# Fitting a minibinder to a Xanthomonas transcriptional regulator

Let's begin with the surface our binder covers. On this helix-turn-helix transcriptional regulator from Xanthomonas, it is a patch of helical leucines, alanines and a tyrosine, bordered by loops and by several arginines and lysines.

Here is the target: MDIGVRLMQARRNAGFTLRELAALLGVAHSTLGHWENNRSVPNARHLLKIAELTGVDAYVLLTGKPSKLNQTDSDSLPLPVGKRMA

And here is our starting binder, 67 residues forming two helices: SNELREEIAEDERILKLLKPFYQELKEEIERAGGEASEETFAKLRTIKRLIEEQEREIEEKKRELAQ

This is the structural model for those sequences.
Amino acid sequence: MDIGVRLMQARRNAGFTLRELAALLGVAHSTLGHWENNRSVPNARHLLKIAELTGVDAYVLLTGKPSKLNQTDSDSLPLPVGKRMA
Amino acid sequence: SNELREEIAEDERILKLLKPFYQELKEEIERAGGEASEETFAKLRTIKRLIEEQEREIEEKKRELAQ
């Protein structure tokens, strides 16, 4: 699964429209659309901000693999910043 | 400027996060005897490119700061 599909799924699972997440990132919504369609790859700053805002671990977002950098894993998925932890 | 120094510090934090990601994926491939899907190798290449881009941006900003 390409990173763009993971970005789209992370955004949708966090409850953001393209326009909402793009505004939080400071980019045009078409730019985010290009990332999600694998037409370009976001830079590292944007990737990490997306991970933070959507509550997906950055390693999971980049690789599609389980979080390796949060080794305790008792609650391994951070919640989206914009929706606050429940 | 102060803004430029803050950007460099943030970029260095990002780099410190990316390098372990690269190493972890690389070690997983090594554990599997060097076998991995083309998708996994593409992910490794993507993370390596992000690291190199981040290093280049840091160097450029440091040069600008030194002017």

Every structure and effect here is computed rather than measured, with outcomes drawn from comparing predicted interfaces. Each mutant is made from, and judged against, the best design so far, which I call the parent sequence.

## 1. E3->A

The status of E3->A is that predicted affinity is retained. Neither glutamate nor alanine makes steady contact with the target from this early position in the binder's first helix. We keep E3.

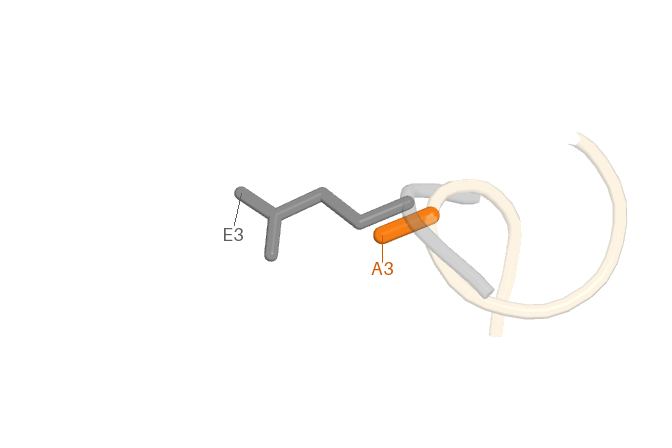
E3->A, with the old side chain gray and the new one orange; target residues, blue in close-ups, are too distant to appear. Dashes in these pictures mark polar contacts in a single prediction; the discussion ignores those that don't recur across predictions.

## 2. F21->Y + T40->D

Should F21->Y + T40->D be adopted, we expect the target to be held more tightly. On the binder's first helix, Y21 still rests against target A58 and Y59, but gives up L62. On the second, D40 turns a glancing contact with target K65 into a salt bridge.

Elsewhere, binder L25 gains packing and a backbone hydrogen bond with target Y59, and binder I47 meets target L62. Binder E28 loses its bridge to target K65, and binder L50 leaves target L47. This mutant cannot tell us which swap matters, and both go forward.

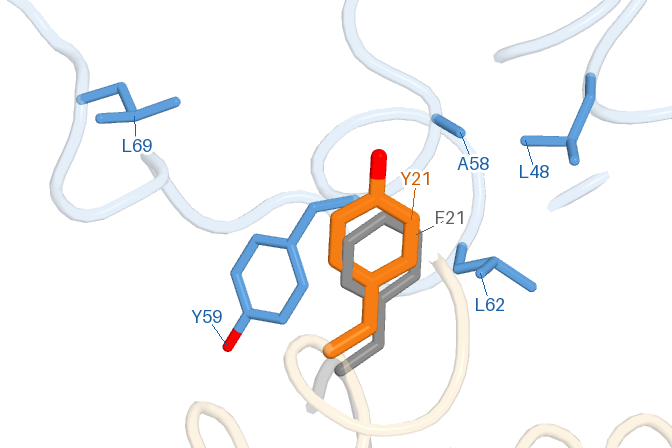
F21->Y among target L48, A58, Y59, L62 and L69.

## 3. K43->S

The predicted grip of the K43->S mutant tightens. The lysine, on the binder's second helix, sits near target R6 and hydrogen-bonds to the target backbone at T63. Serine stays against T63 and bonds to the neighbouring L62 backbone instead. Removing a positive charge beside an arginine plausibly explains the gain, and S43 joins the parent sequence.

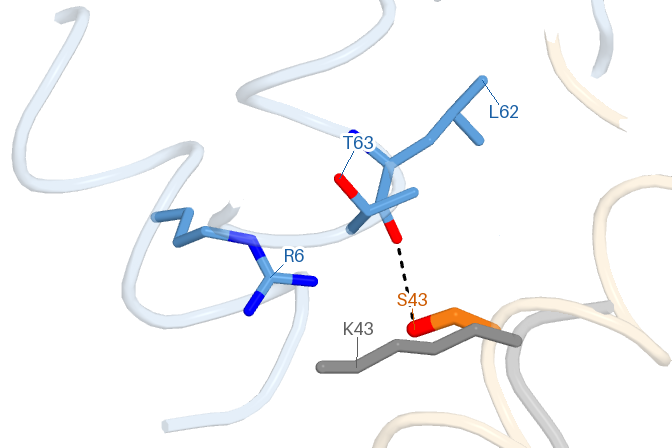
K43->S beside target R6, L62 and T63.

## 4. E24->Y + E39->V

In terms of predicted binding, E24->Y + E39->V is a step backward. Binder E24 lies against target Y59, whereas tyrosine only grazes target Y59 and K68. Binder V39 touches target M1, but its side chain cannot make glutamate's hydrogen bond to that backbone. Either loss could be responsible, and both glutamates stay.

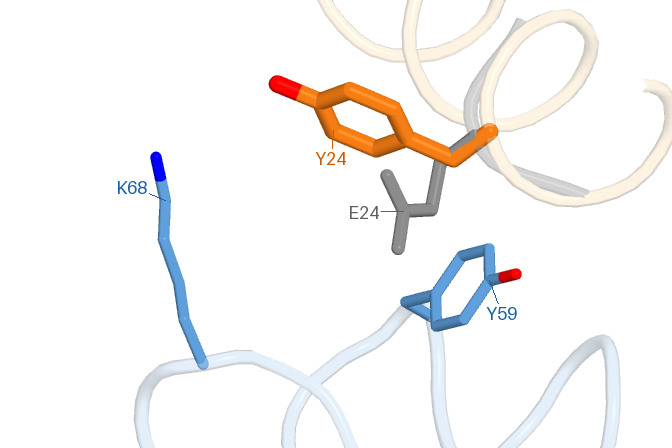
E24->Y beside target Y59 and K68.

## 5. R31->A + R49->S

Modelled with the target, the R31->A + R49->S mutant seems no different as a binder. It removes a like charge near target K68 and a faint contact with target V41, respectively. Neither replacement steadily touches the target, and we take neither forward.

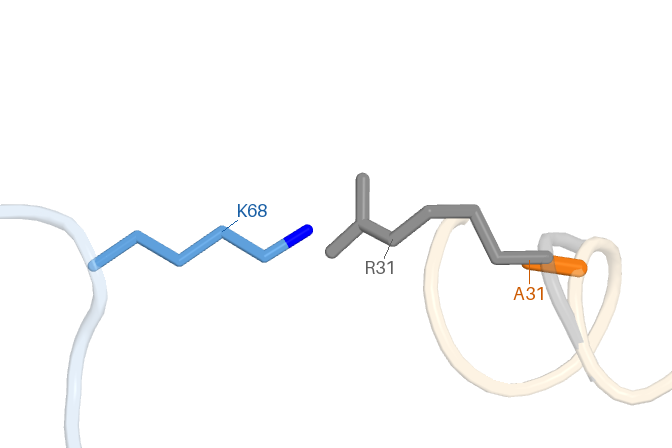
R31->A with target K68.

## 6. R49->S

Predicted binding under R49->S alone is preserved. So the brush between this second-helix arginine and target V41 appears dispensable. The parent sequence stands.

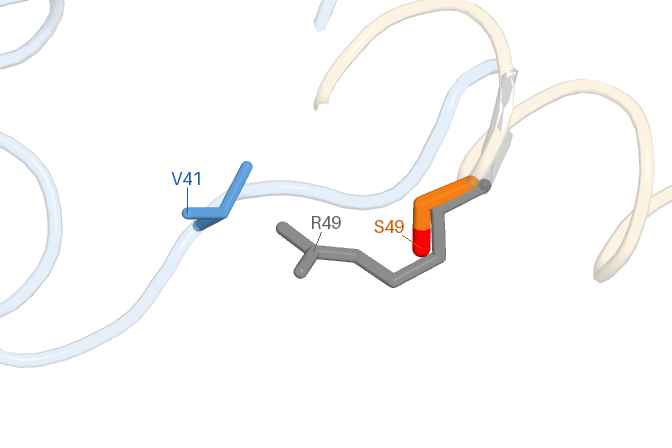
R49->S with target V41.

## 7. Y21->F

For Y21->F, computed affinity stays level with the parent sequence. Phenylalanine keeps target A58 and Y59 and regains L62. Binder L50 returns to target L47, while binder Q54 leaves target A44.

The hydroxyl therefore looks unnecessary, which hints that T40->D drives the earlier paired gain. We keep Y21.

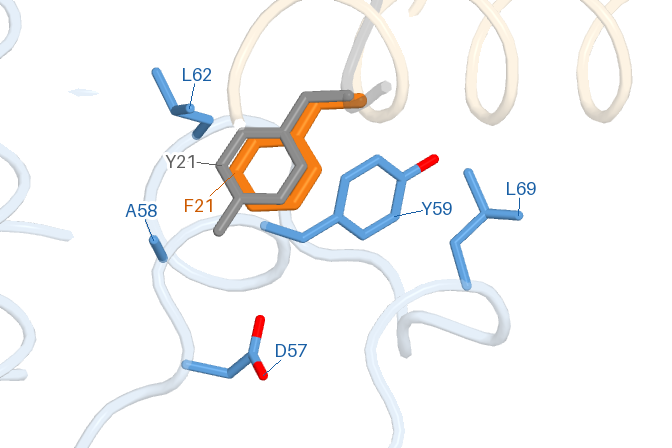
Y21->F among target D57, A58, Y59, L62 and L69.

## 8. E59->A

Should E59->A be adopted, the target is predicted to be held about equally tightly. This position on the binder's second helix has no lasting target contact with either side chain, and we leave it alone.

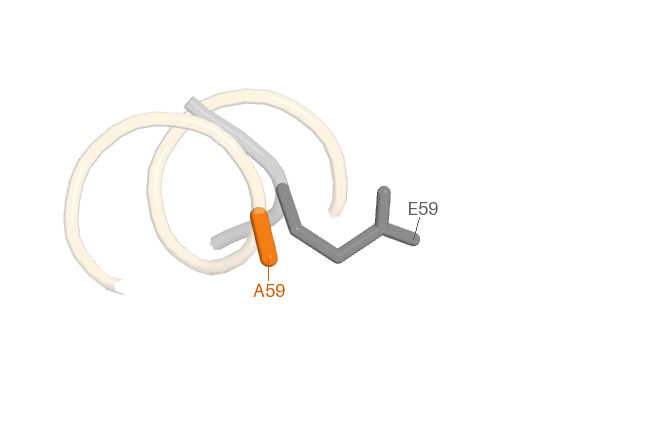
E59->A, with no target residue near enough to draw.

## 9. E24->M

The modelled grip of the E24->M mutant neither tightens nor loosens. Methionine leans on target Y59 as glutamate does, suggesting that a flexible chain serves here with or without a charge. E24 stays.

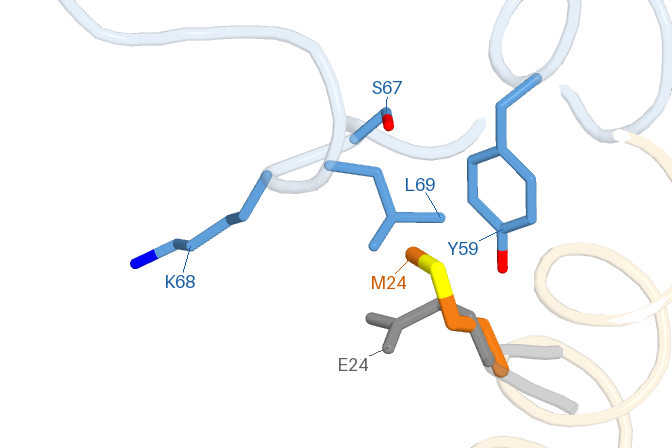
E24->M beside target Y59, S67, K68 and L69.

## 10. L18->F

In terms of computed binding, L18->F is neither a gain nor a loss. Leucine, on the binder's first helix, only skims target A44 and L62. Phenylalanine settles against both, plus target L47 and L48, while binder Q54 loses target A44. Notice that extra hydrophobic contact need not bring a benefit. We keep L18.

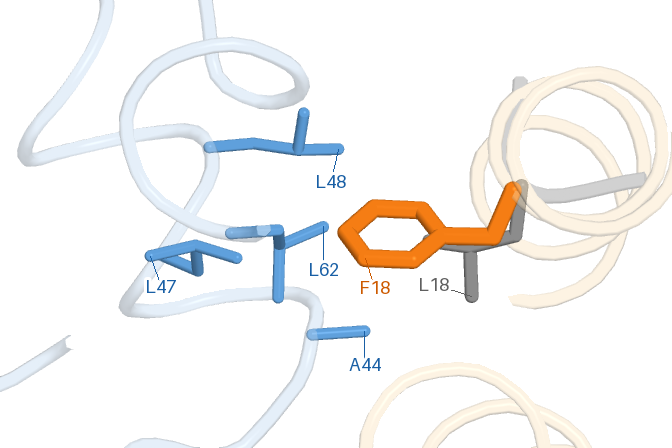
L18->F among target A44, L47, L48 and L62.

## 11. I47->H

Modelled in the complex, the I47->H mutant seems a far weaker binder. Isoleucine, on the binder's second helix, presses against target L62, and histidine reaches both L62 and Y59. Binder Y21 trades packing with target A58 for a hydrogen bond to target D57, while binder D11 and I14 gain contacts with target R45 and A44, respectively.

Those contacts hardly explain so large a loss. Perhaps a polar ring fits poorly against the target's leucine. I47 remains.

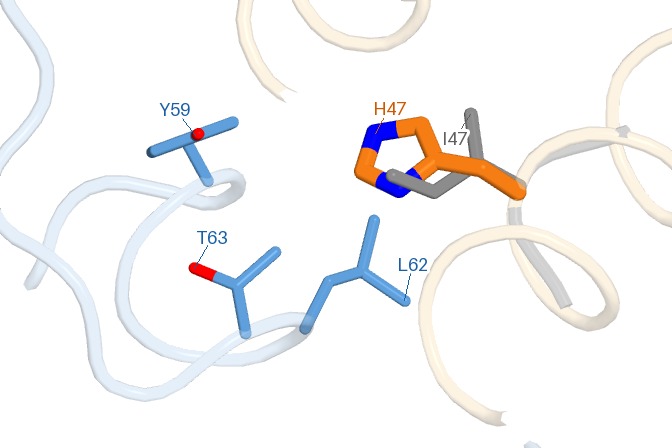
I47->H beside target Y59, L62 and T63.

## 12. Q54->L

Predicted binding under Q54->L is improved. Curiously, the second-helix glutamine rests on target A44, while leucine makes only light contact with A44 and R45. However, binder D11 and E57 both gain salt bridges to target R45. The benefit may be indirect, with leucine letting those acids settle around the arginine. L54 enters the parent sequence.

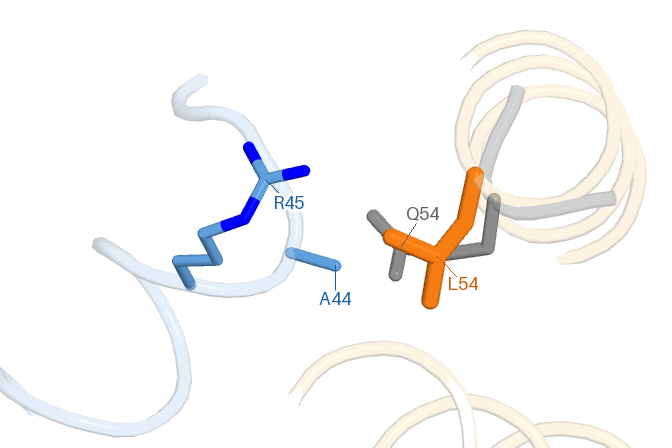
Q54->L beside target A44 and R45.

## 13. L18->M

With L18->M, predicted affinity is retained. Methionine sits more fully against target A44 and L62 than leucine does, and binder I14 also picks up target A44. Again, added packing here earns nothing clear, so L18 stays.

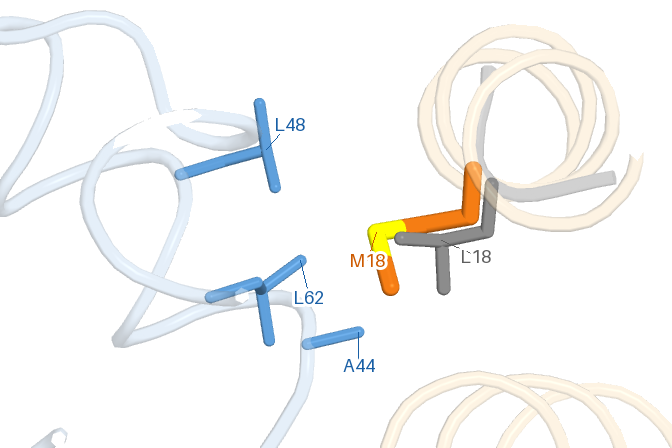
L18->M among target A44, L48 and L62.

## 14. Y21->E

Should Y21->E be adopted, we expect the target to be held far more weakly. The tyrosine lies against target A58, Y59 and L69. With glutamate, the binder docks differently, and the new side chain meets target N43 and A44, hydrogen-bonding to the latter's backbone.

Since phenylalanine is tolerated, I infer that the ring helps anchor the binder on a patch ill suited to a charge. We keep Y21.

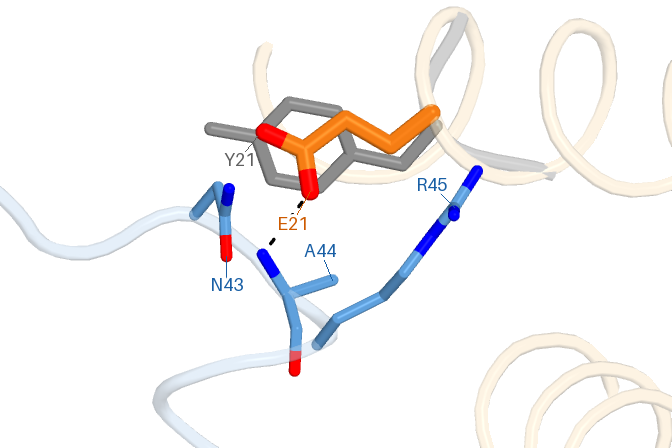
Y21->E with target N43, A44 and R45, the old binder laid onto the new pose.

## 15. R31->D

The computed grip of the R31->D mutant is essentially unchanged. Aspartate removes the like charge near target K68 but finds no steady partner, and binder L25 loses its backbone hydrogen bond to target Y59. Reversing a charge does not guarantee a salt bridge, and R31 stays.

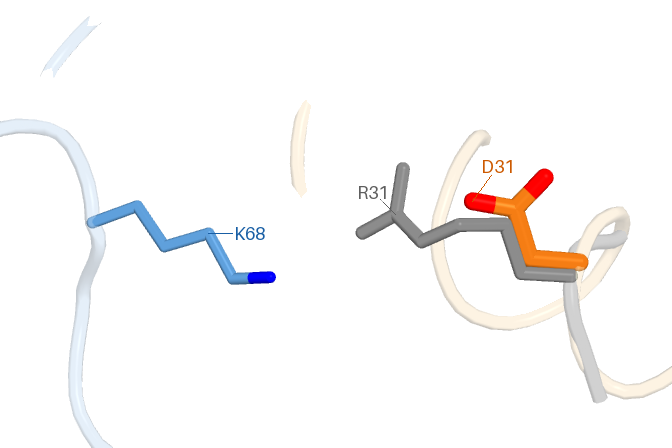
R31->D with target K68.

## 16. L50->V

For predicted binding, L50->V is neither a step forward nor a step back. The smaller side chain shifts this second-helix contact from target N43 to A44, which binder I14 and L54 now also engage. Meanwhile, binder L25 loses its hold on target Y59. These changes may cancel, and we keep L50.

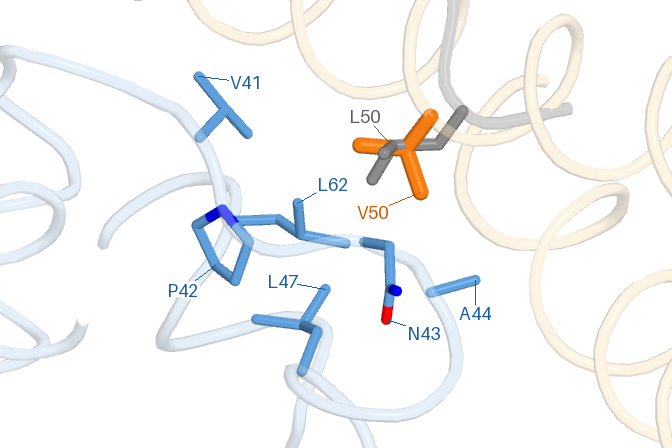
L50->V among target V41, P42, N43, A44, L47 and L62.

## 17. I47->N

As modelled, the I47->N mutant appears to be a much weaker binder. Isoleucine lies against target L62, but with asparagine the binder cannot be placed reliably, so we have no new contacts to read. Together with histidine, this suggests that the position needs a nonpolar side chain. I47 stays.

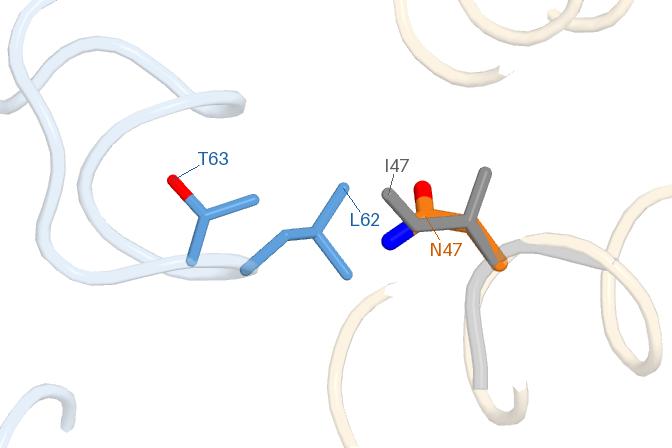
I47->N with target L62 and T63, the mutant laid onto the earlier design's pose.

## 18. K61->W

Computed binding under K61->W is preserved. Late in the binder's second helix, tryptophan replaces a like charge near target R45 with a slight touch. That arginine gains a salt bridge and backbone hydrogen bond with binder E7 and packing with binder E10, but loses its bridge to binder E57. It looks like an even trade, and we keep K61.

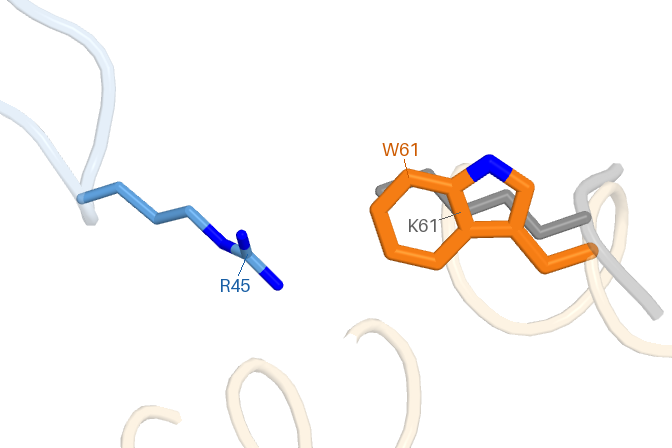
K61->W beside target R45.

## What this target wants

Our best design carries F21->Y + T40->D + K43->S + Q54->L. Its interface is modelled with confidence, and it is predicted to bind far better than the starting binder.

Here is its sequence: SNELREEIAEDERILKLLKPYYQELKEEIERAGGEASEEDFASLRTIKRLIEELEREIEEKKRELAQ

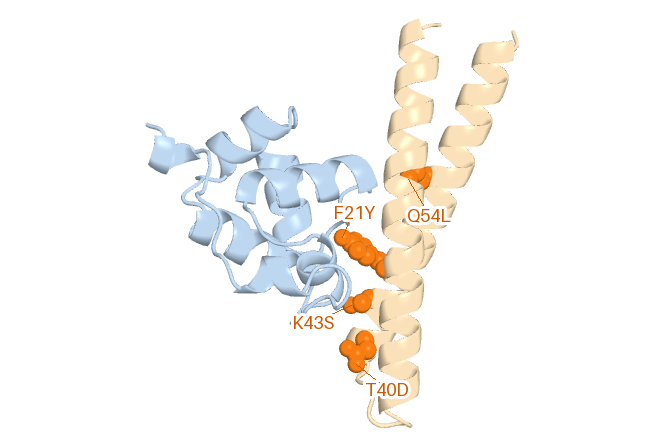
The final complex, with the target pale blue, the binder pale orange and the swapped side chains as orange spheres.

The predictions favor two hydrophobic anchors on the binder: an aromatic ring at 21, tyrosine or phenylalanine, against target A58 and Y59, and isoleucine at 47 against target L62.

Around these, they favor acids facing the target's positive residues, with binder D40 at target K65, binder E39 at target R6, and binder D11 and E57 at target R45. They also prefer a small, neutral serine to lysine at binder position 43, and leucine to glutamine at 54.

They argue against glutamate at binder position 21, polar side chains at 47, and the pairing E24->Y + E39->V. Extra packing at 18, or removing the positive charge at 31 or 61, brings no clear predicted gain.